User: The target is the DNA sulfur modification protein DndE from Pseudomonadota: MNTTLQTIDSIKLSEKQKQQLVRLKSKTGIENWNVLCRWALCMSLAEDSIPPVEEIPSDSNVEMSWKVFAGEYADVYLAVLREAYQKQSAHLEGVHFGDFLKLHLNRGISFSLSFPSYKCKGL

The starting nanobody, numbered sequentially along its chain, is: QLQLVESGGGLVQAGGSMRLSCAASGTILNRLMGWHRQAPGKQRELVAKIFFSVASYDDSVKGRFTISRDNTKNTVYLQMNSLKVEDTAVYYCAATNPGLTDPPYWGQGTQVTVSS

Folding the sequences together gives this model.
Amino acid sequence: MNTTLQTIDSIKLSEKQKQQLVRLKSKTGIENWNVLCRWALCMSLAEDSIPPVEEIPSDSNVEMSWKVFAGEYADVYLAVLREAYQKQSAHLEGVHFGDFLKLHLNRGISFSLSFPSYKCKGL
Amino acid sequence: QLQLVESGGGLVQAGGSMRLSCAASGTILNRLMGWHRQAPGKQRELVAKIFFSVASYDDSVKGRFTISRDNTKNTVYLQMNSLKVEDTAVYYCAATNPGLTDPPYWGQGTQVTVSS
């Protein structure tokens, strides 16, 4: 009997996501990948809808551990993700927890590009 | 610039209840929000925090205090029940920027005094 553990070891970005975040770095002045990714994740988690299921490759040279990604309050981010996954997983057949994070991160990066003035102000 | 204004503090008898409110000047939707307190002669300590639907509490207040939020009013609450004299402190609301954990925004504080 296999039990799926709801943990995240590392996050490796797609080349598309890397290029999107490079544009965000230029527009926002935020240099750290993990900070940009956390903002993007929070934007997607704030959205009531479930992110669309899609294939997101891990084909860039940008990879970070969960601790680096989540920073000081990694346990809080993990708890939020676990709760969201539990609520949404009935509609996400075949999507593992790590892939769930990737879907939200991907949508969040897209949201951030769509609203750069909202994201840029004050940080 | 986010501004935070606490209200609801005052004098209450031990065993009583009190509800604190923290009104924000802008969205709190994707921020980590918290309540801290500072008793005389002590360092400010985290009491409760909430991020989306996930709340957590200092051990000293678990089961007695409840943090909640109303995103449409940009308001965070602290319901304090079974109050003890040692809960006497100035209570501060705090907010982070989205995606960060260090709260750069603080309210002015509201005094809670629990009498025996």
């Amino acid at each position: 009997m296999n039990t799926t553990l709801q943990t995240i070891d590392s996050i490796k970005l797609s080349e598309k996501q890397k290029q999107q975040l490079v544009r965000l770095k230029s527009k926002t002045g935020i240099e750290n990948w993990n900070v940009l990714c956390r903002w993007a994740l929070c934007m997607s988690l704030a959205e009531d809808s479930i992110p669309p299921v899609e294939e997101i490759p891990s084909d860039s040279n940008v990879e970070m551990s969960w601790k680096v990604f989540a920073g000081e309050y990694a346990d809080v981010y993990l708890a939020v993700l676990r709760e969201a996954y539990q609520k949404q997983s009935a509609h996400l057949e075949g999507v593992h927890f790590g892939d769930f994070l990737k879907l939200h991160l991907n949508r969040g990066i897209s949201f951030s590009l769509s609203f750069p003035s909202y994201k840029c102000k004050g940080l | 610039q986010l501004q935070l204004v606490e209200s609801g503090g005052g004098l209450v008898q031990a065993g009583g209840s009190m509800r604190l409110s923290c009104a924000a000047s802008g969205t709190i939707l994707n921020r980590l929000m918290g309540w801290h307190r500072q008793a005389p002669g002590k360092q400010r300590e985290l009491v409760a925090k909430i991020f989306f639907s996930v709340a957590s509490y200092d051990d000293s207040v678990k089961g007695r205090f409840t943090i909640s939020r109303d995103n449409t009013k940009n308001t965070v609450y602290l319901q304090m029940n079974s109050l003890k004299v040692e809960d006497t402190a100035v209570y501060y609301c705090a907010a982070t920027n989205p995606g960060l954990t260090d709260p750069p925004y603080w309210g002015q504080g509201t005094q809670v005094t629990v009498s025996s």

Advisor: Each verdict on binding is a prediction from a modelled interface, with structures and outcomes computed rather than measured.

User: Does L100A in the binder's CDR3 improve the fit with the target?

Advisor: Yes, predicted binding improves. L100 rests against the target's V35 and L123, whereas alanine only grazes target R38, and binder T101 loses its hydrogen bond to target E72. These losses do not explain the gain. The L100A mutant becomes the reference, the design on which further edits are made.

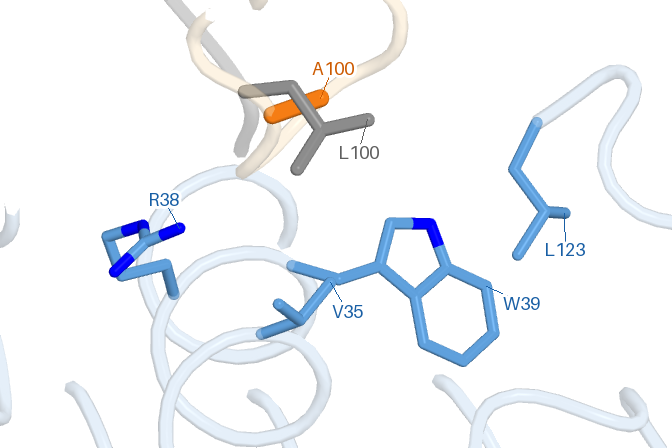
L100A with target V35, R38, W39 and L123, showing the old side chain in gray, the new in orange and target residues in blue. In every panel, a dashed line is a polar contact in that particular model; a bond that most other predictions lack is treated as absent in the text.

User: Is R31W in CDR1 harmful or helpful?

Advisor: Very harmful, the prediction suggests. R31 only brushes the target's last two residues, G122 and L123. The tryptophan mutant cannot be placed reliably on the target, so there are no new contacts to explain the drop.

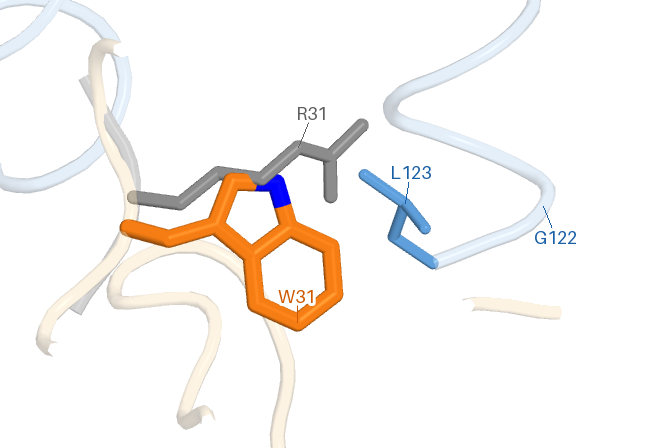
R31W beside target G122 and L123.

User: Estimate whether G99I in CDR3 improves, impairs or maintains binding.

Advisor: It likely improves binding greatly. Glycine offers just a backbone hydrogen bond to target R38. Isoleucine keeps that, adds another to target Y77, and nestles against the target's V35, R38, W39, C42 and L123. Filling this largely nonpolar site probably outweighs the contacts lost elsewhere, such as binder P98 with target W39. The reference is now G99I+L100A.

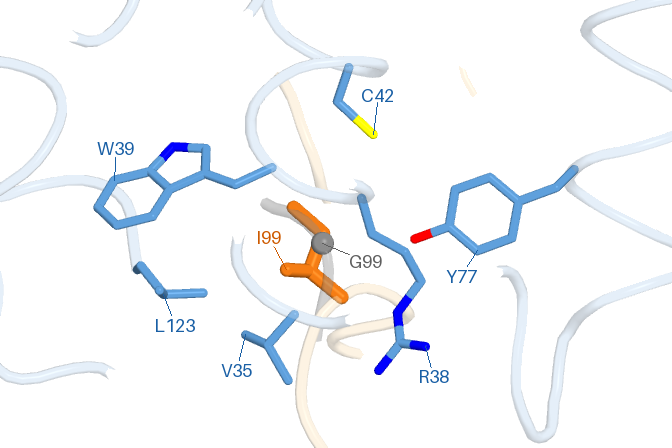
G99I among target V35, R38, W39, C42, Y77 and L123.

User: Does F52L in CDR2 improve complementarity?

Advisor: No, predicted binding worsens sharply. F52 spans the target's helical residues C42, L45, A46 and V80, while leucine reaches only L45 and A46. Binder F51 picks up target C42, but that seems a poor substitute for a broad aromatic ring at 52.

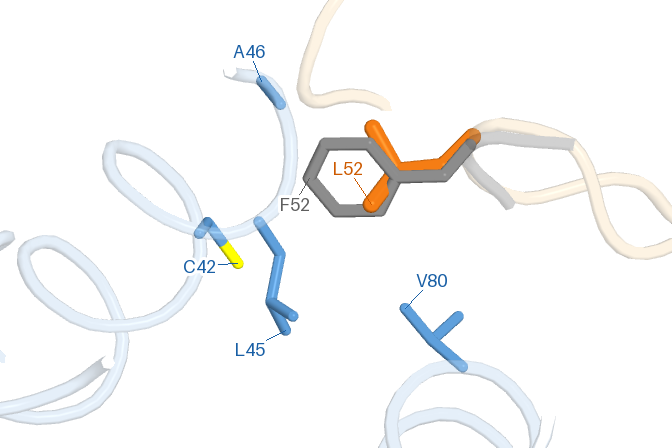
F52L with target C42, L45, A46 and V80.

User: Is N97D in CDR3 harmful or helpful?

Advisor: Severely harmful, as modelled. N97 lightly touches target Y73 and L123, and aspartate retains only the touch on Y73. Such faint contacts explain little, though a negative charge may be unwelcome near the carboxylate ending the target chain.

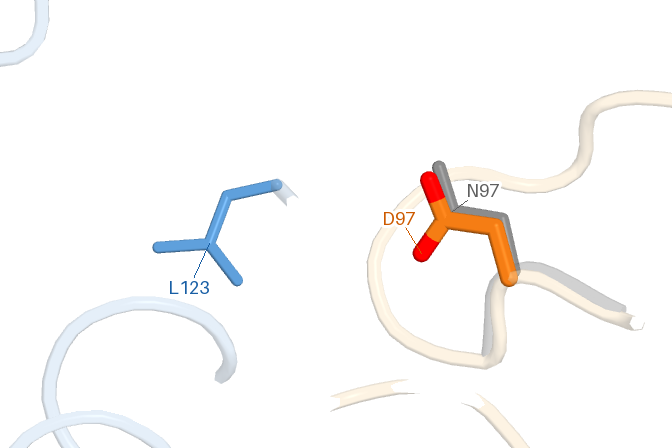
N97D beside target L123.

User: What is your estimate for I99D?

Advisor: It likely impairs binding badly. I99 lies against the target's V35, R38, W39, C42 and L123, and the aspartate mutant has no dependable binding position. Burying a charge among those nonpolar groups plausibly costs more than target R38 could repay.

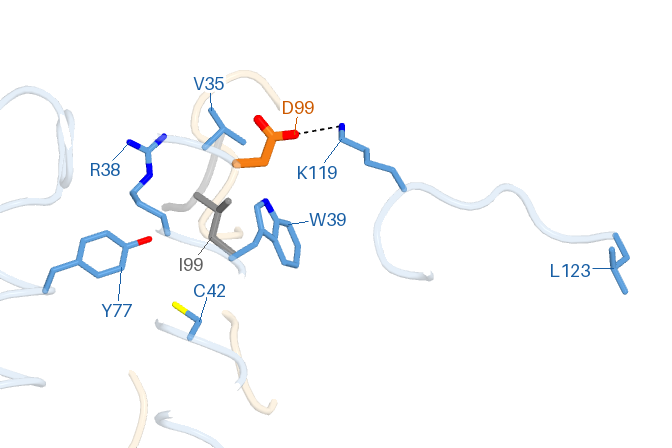
I99D among target V35, R38, W39, C42, Y77, K119 and L123.

User: Does T101E in CDR3 make a better match with the target?

Advisor: Yes, predicted binding improves. T101 has no consistent contact in the reference. Glutamate forms a salt bridge with target R38, hydrogen-bonds to the backbone of target E72 and leans on target Y73. Binder N97 also gains a hydrogen bond to the backbone of target G122. Together these appear to outweigh the nearby negative charge of E72. The reference becomes G99I+L100A+T101E.

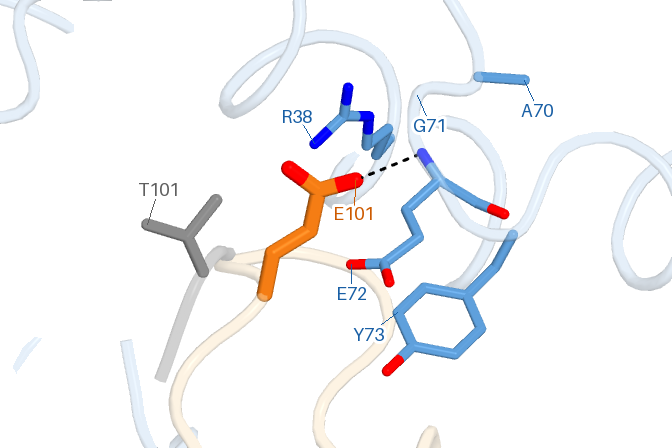
T101E with target R38, A70, G71, E72 and Y73.

User: On this reference, is F52L harmful or helpful?

Advisor: Again very harmful, by the prediction. Of the ring's target partners C42, L45, A46 and V80, leucine holds only L45. Binder F51 once more takes up target C42 without rescuing the mutant, suggesting that hydrophobicity alone is not enough at 52.

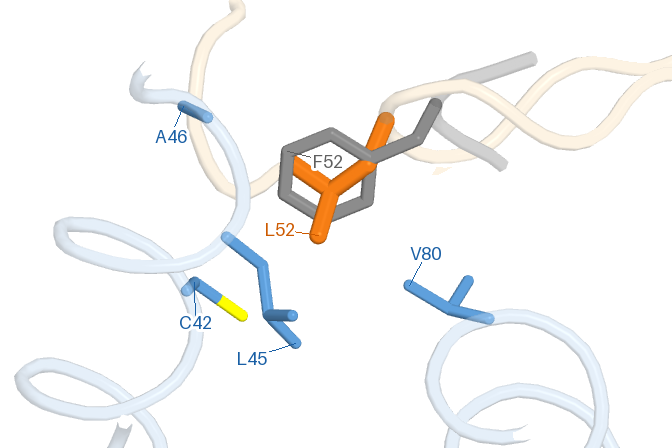
F52L beside target C42, L45, A46 and V80.

User: Would I99L improve, impair or maintain binding?

Advisor: It likely impairs binding severely. Isoleucine fits against target R38, W39, C42 and L123, with backbone hydrogen bonds to target R38 and Y77, but leucine yields no trustworthy arrangement of the complex. The two side chains are isomers, so where they branch may be what matters.

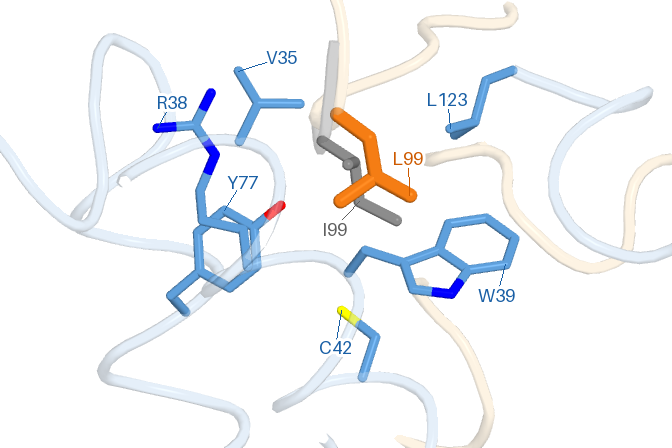
I99L among target V35, R38, W39, C42, Y77 and L123.

User: Does F51I in CDR2 improve the fit?

Advisor: No, computed binding is much worse. F51 covers target V76, Y77 and V80, and isoleucine misses V80. The binder's CDR3 loosens too: N97 loses its bond to target G122, P98 its packing against target Y77, and I99 its contact with target L123. The ring may therefore help seat the neighbouring loop.

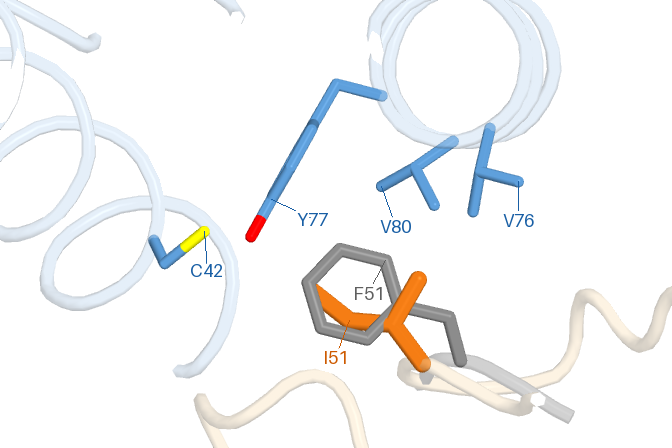
F51I with target C42, V76, Y77 and V80.

User: Is A100L, which restores the starting residue, harmful or helpful?

Advisor: Helpful, according to the prediction. Alanine only skims target V35 and L123, while leucine settles against L123. Binder L29 gains contacts with target M43 and G122, and binder N30 replaces N97 in bonding to the G122 backbone. Since the opposite edit is favored in the starting design, the preference here seems to depend on the neighbours, now I99 and E101. The reference becomes G99I+T101E.

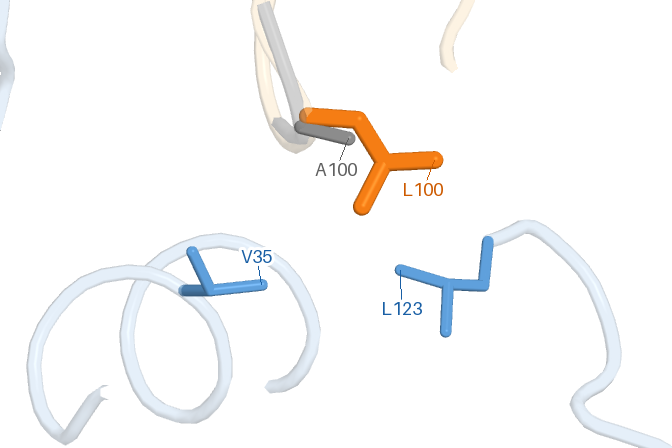
A100L beside target V35 and L123.

User: Estimate the effect of N30L in CDR1.

Advisor: It likely maintains binding. N30 touches target C42 and hydrogen-bonds to the backbone of target G122. Leucine lies against both without the bond, while binder L29 moves from target M43 and G122 to A46. The trade looks even, and the reference keeps N30.

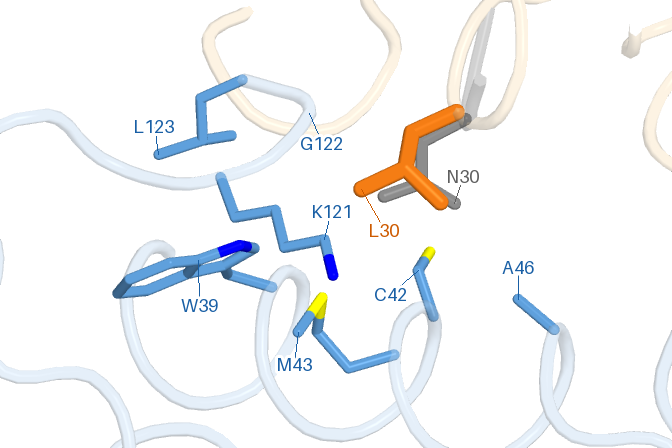
N30L among target W39, C42, M43, A46, K121, G122 and L123.

User: Does T96W in CDR3 improve complementarity?

Advisor: No, predicted binding is essentially unchanged. Both side chains rest on target Y73, so the larger ring finds no additional partner. Binder L29 gains a contact with target K121 to no evident benefit, and T96 stays.

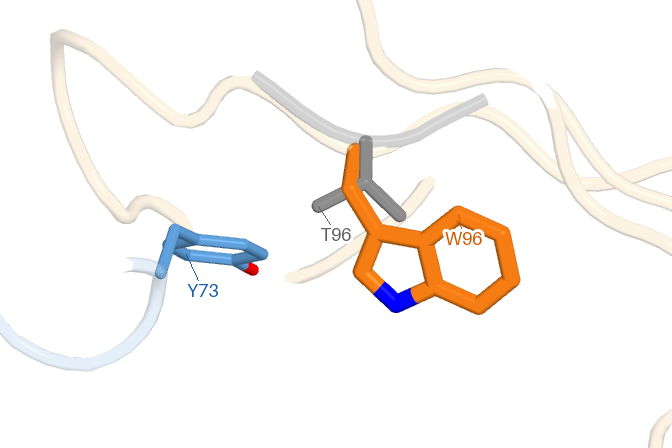
T96W beside target Y73.

User: Is R31V harmful or helpful?

Advisor: Harmful, as modelled. Valine sits more firmly on target L123 than arginine does, and binder L2 joins it there. However, binder N30 loses its bond to target G122, and binder L29 exchanges target M43 and G122 for A46. This CDR1 rearrangement may cost more than the gains return, even with a new hydrogen bond from binder N97 to the backbone of target K121.

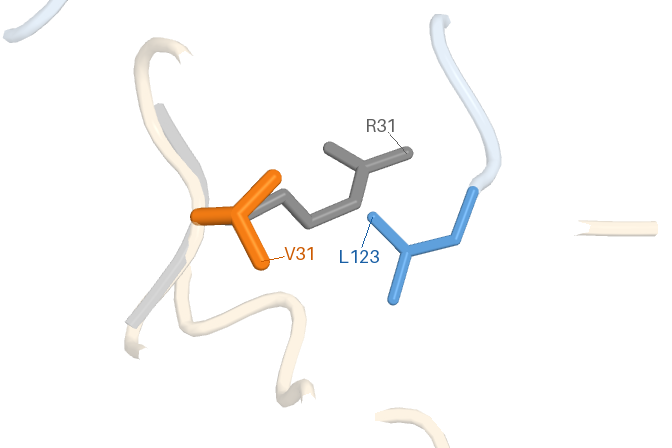
R31V beside target L123.

User: Estimate whether F52D improves, impairs or maintains binding.

Advisor: It likely impairs binding greatly. The ring's packing against target C42, L45, A46 and V80 dwindles to glancing contact with L45 and V80, and binder F51 loses target Y77. As with leucine, the patch is left poorly covered, and a charge probably suits it badly too.

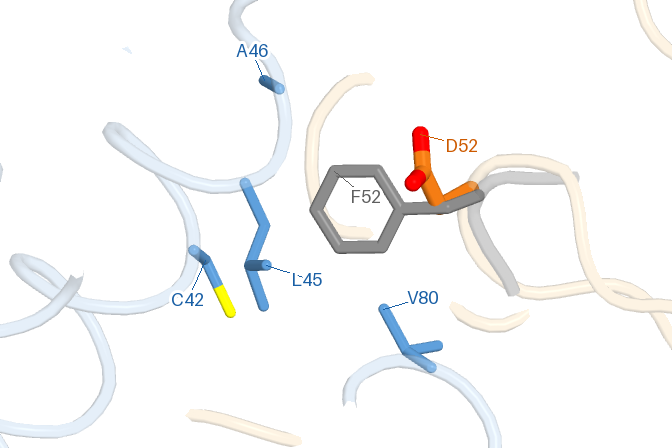
F52D with target C42, L45, A46 and V80.

User: With L100 back in the binder, does I99L improve the fit?

Advisor: No, predicted binding again falls steeply. Leucine keeps the backbone bonds to target R38 and Y77 and the packing against target R38 and W39, but misses C42 and L123. Binder L29 and N30 also lose packing contacts. This supports the idea that isoleucine's shape fills the site better.

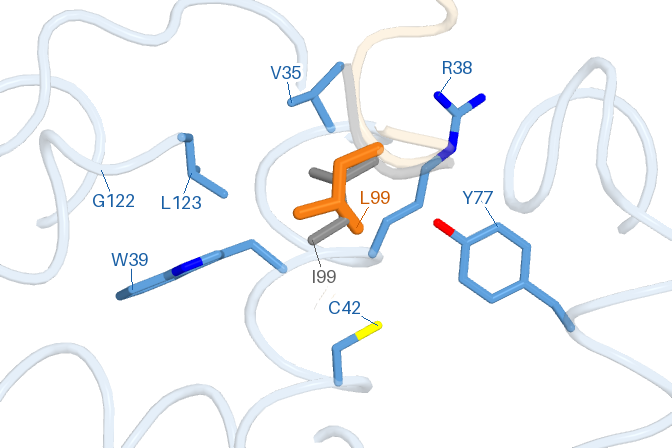
I99L among target V35, R38, W39, C42, Y77, G122 and L123.

User: Is P98R in CDR3 harmful or helpful?

Advisor: Very harmful, the prediction indicates. P98 lies against target Y73 and Y77, and its backbone hydrogen-bonds to Y77. With arginine, no convincing bound structure emerges. Proline's rigid ring may shape the loop for binder I99, a job that a long, charged side chain would do poorly.

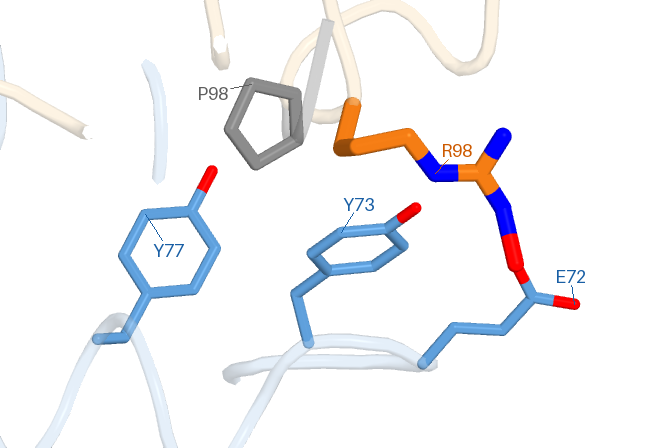
P98R with target E72, Y73 and Y77.

User: What do you expect from S53R in CDR2?

Advisor: It likely maintains binding. Serine hydrogen-bonds to target E83, whereas arginine merely grazes target D48 and E83, forming no salt bridge despite their opposite charge. The serine's bond thus seems dispensable, but with nothing gained the reference keeps S53.

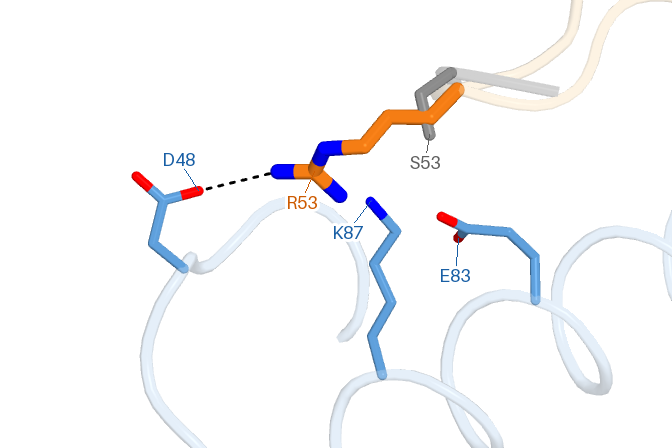
S53R with target D48, E83 and K87.

User: Does L29D in CDR1 improve complementarity?

Advisor: No, predicted binding stays about level. L29 contacts target M43 and G122, while aspartate scarcely reaches G122. The leucine changes partners from mutant to mutant, which suggests a loosely held position that contributes little. The edit is not carried forward.

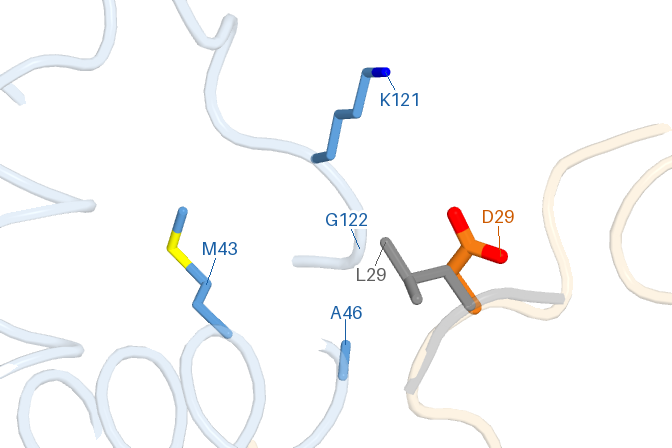
L29D with target M43, A46, K121 and G122.

User: Which design ranks best overall?

Advisor: G99I+T101E, which has a confidently modelled interface and is predicted to bind far better than the start: QLQLVESGGGLVQAGGSMRLSCAASGTILNRLMGWHRQAPGKQRELVAKIFFSVASYDDSVKGRFTISRDNTKNTVYLQMNSLKVEDTAVYYCAATNPILEDPPYWGQGTQVTVSS

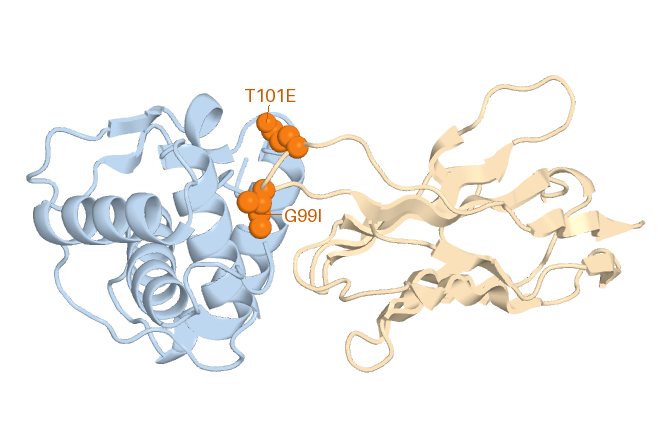
The whole final complex, with the target in pale blue, the binder in pale orange and the G99I+T101E side chains as orange spheres.

User: What does this target want from a binder?

Advisor: The predictions favor closely fitted nonpolar side chains against its helices. On the binder, that means isoleucine at 99 for the site around target R38, W39 and C42, phenylalanine at 51 for target V76, Y77 and V80, and another at 52 for target C42, L45, A46 and V80. They also favor proline at 98 against target Y73 and Y77, and glutamate at 101 to pair with target R38. With I99 and E101 in place, leucine is preferred to alanine at binder position 100.

They disfavor aspartate at binder positions 52, 97 and 99, arginine at 98, and tryptophan or valine in place of R31. Binder positions 29, 30, 53 and 96 each tolerate the one replacement tried, without benefit. Even the conservative-looking F51I, F52L and I99L carry large predicted losses, so at the heart of this interface a side chain appears to need a matching shape as well as nonpolar character.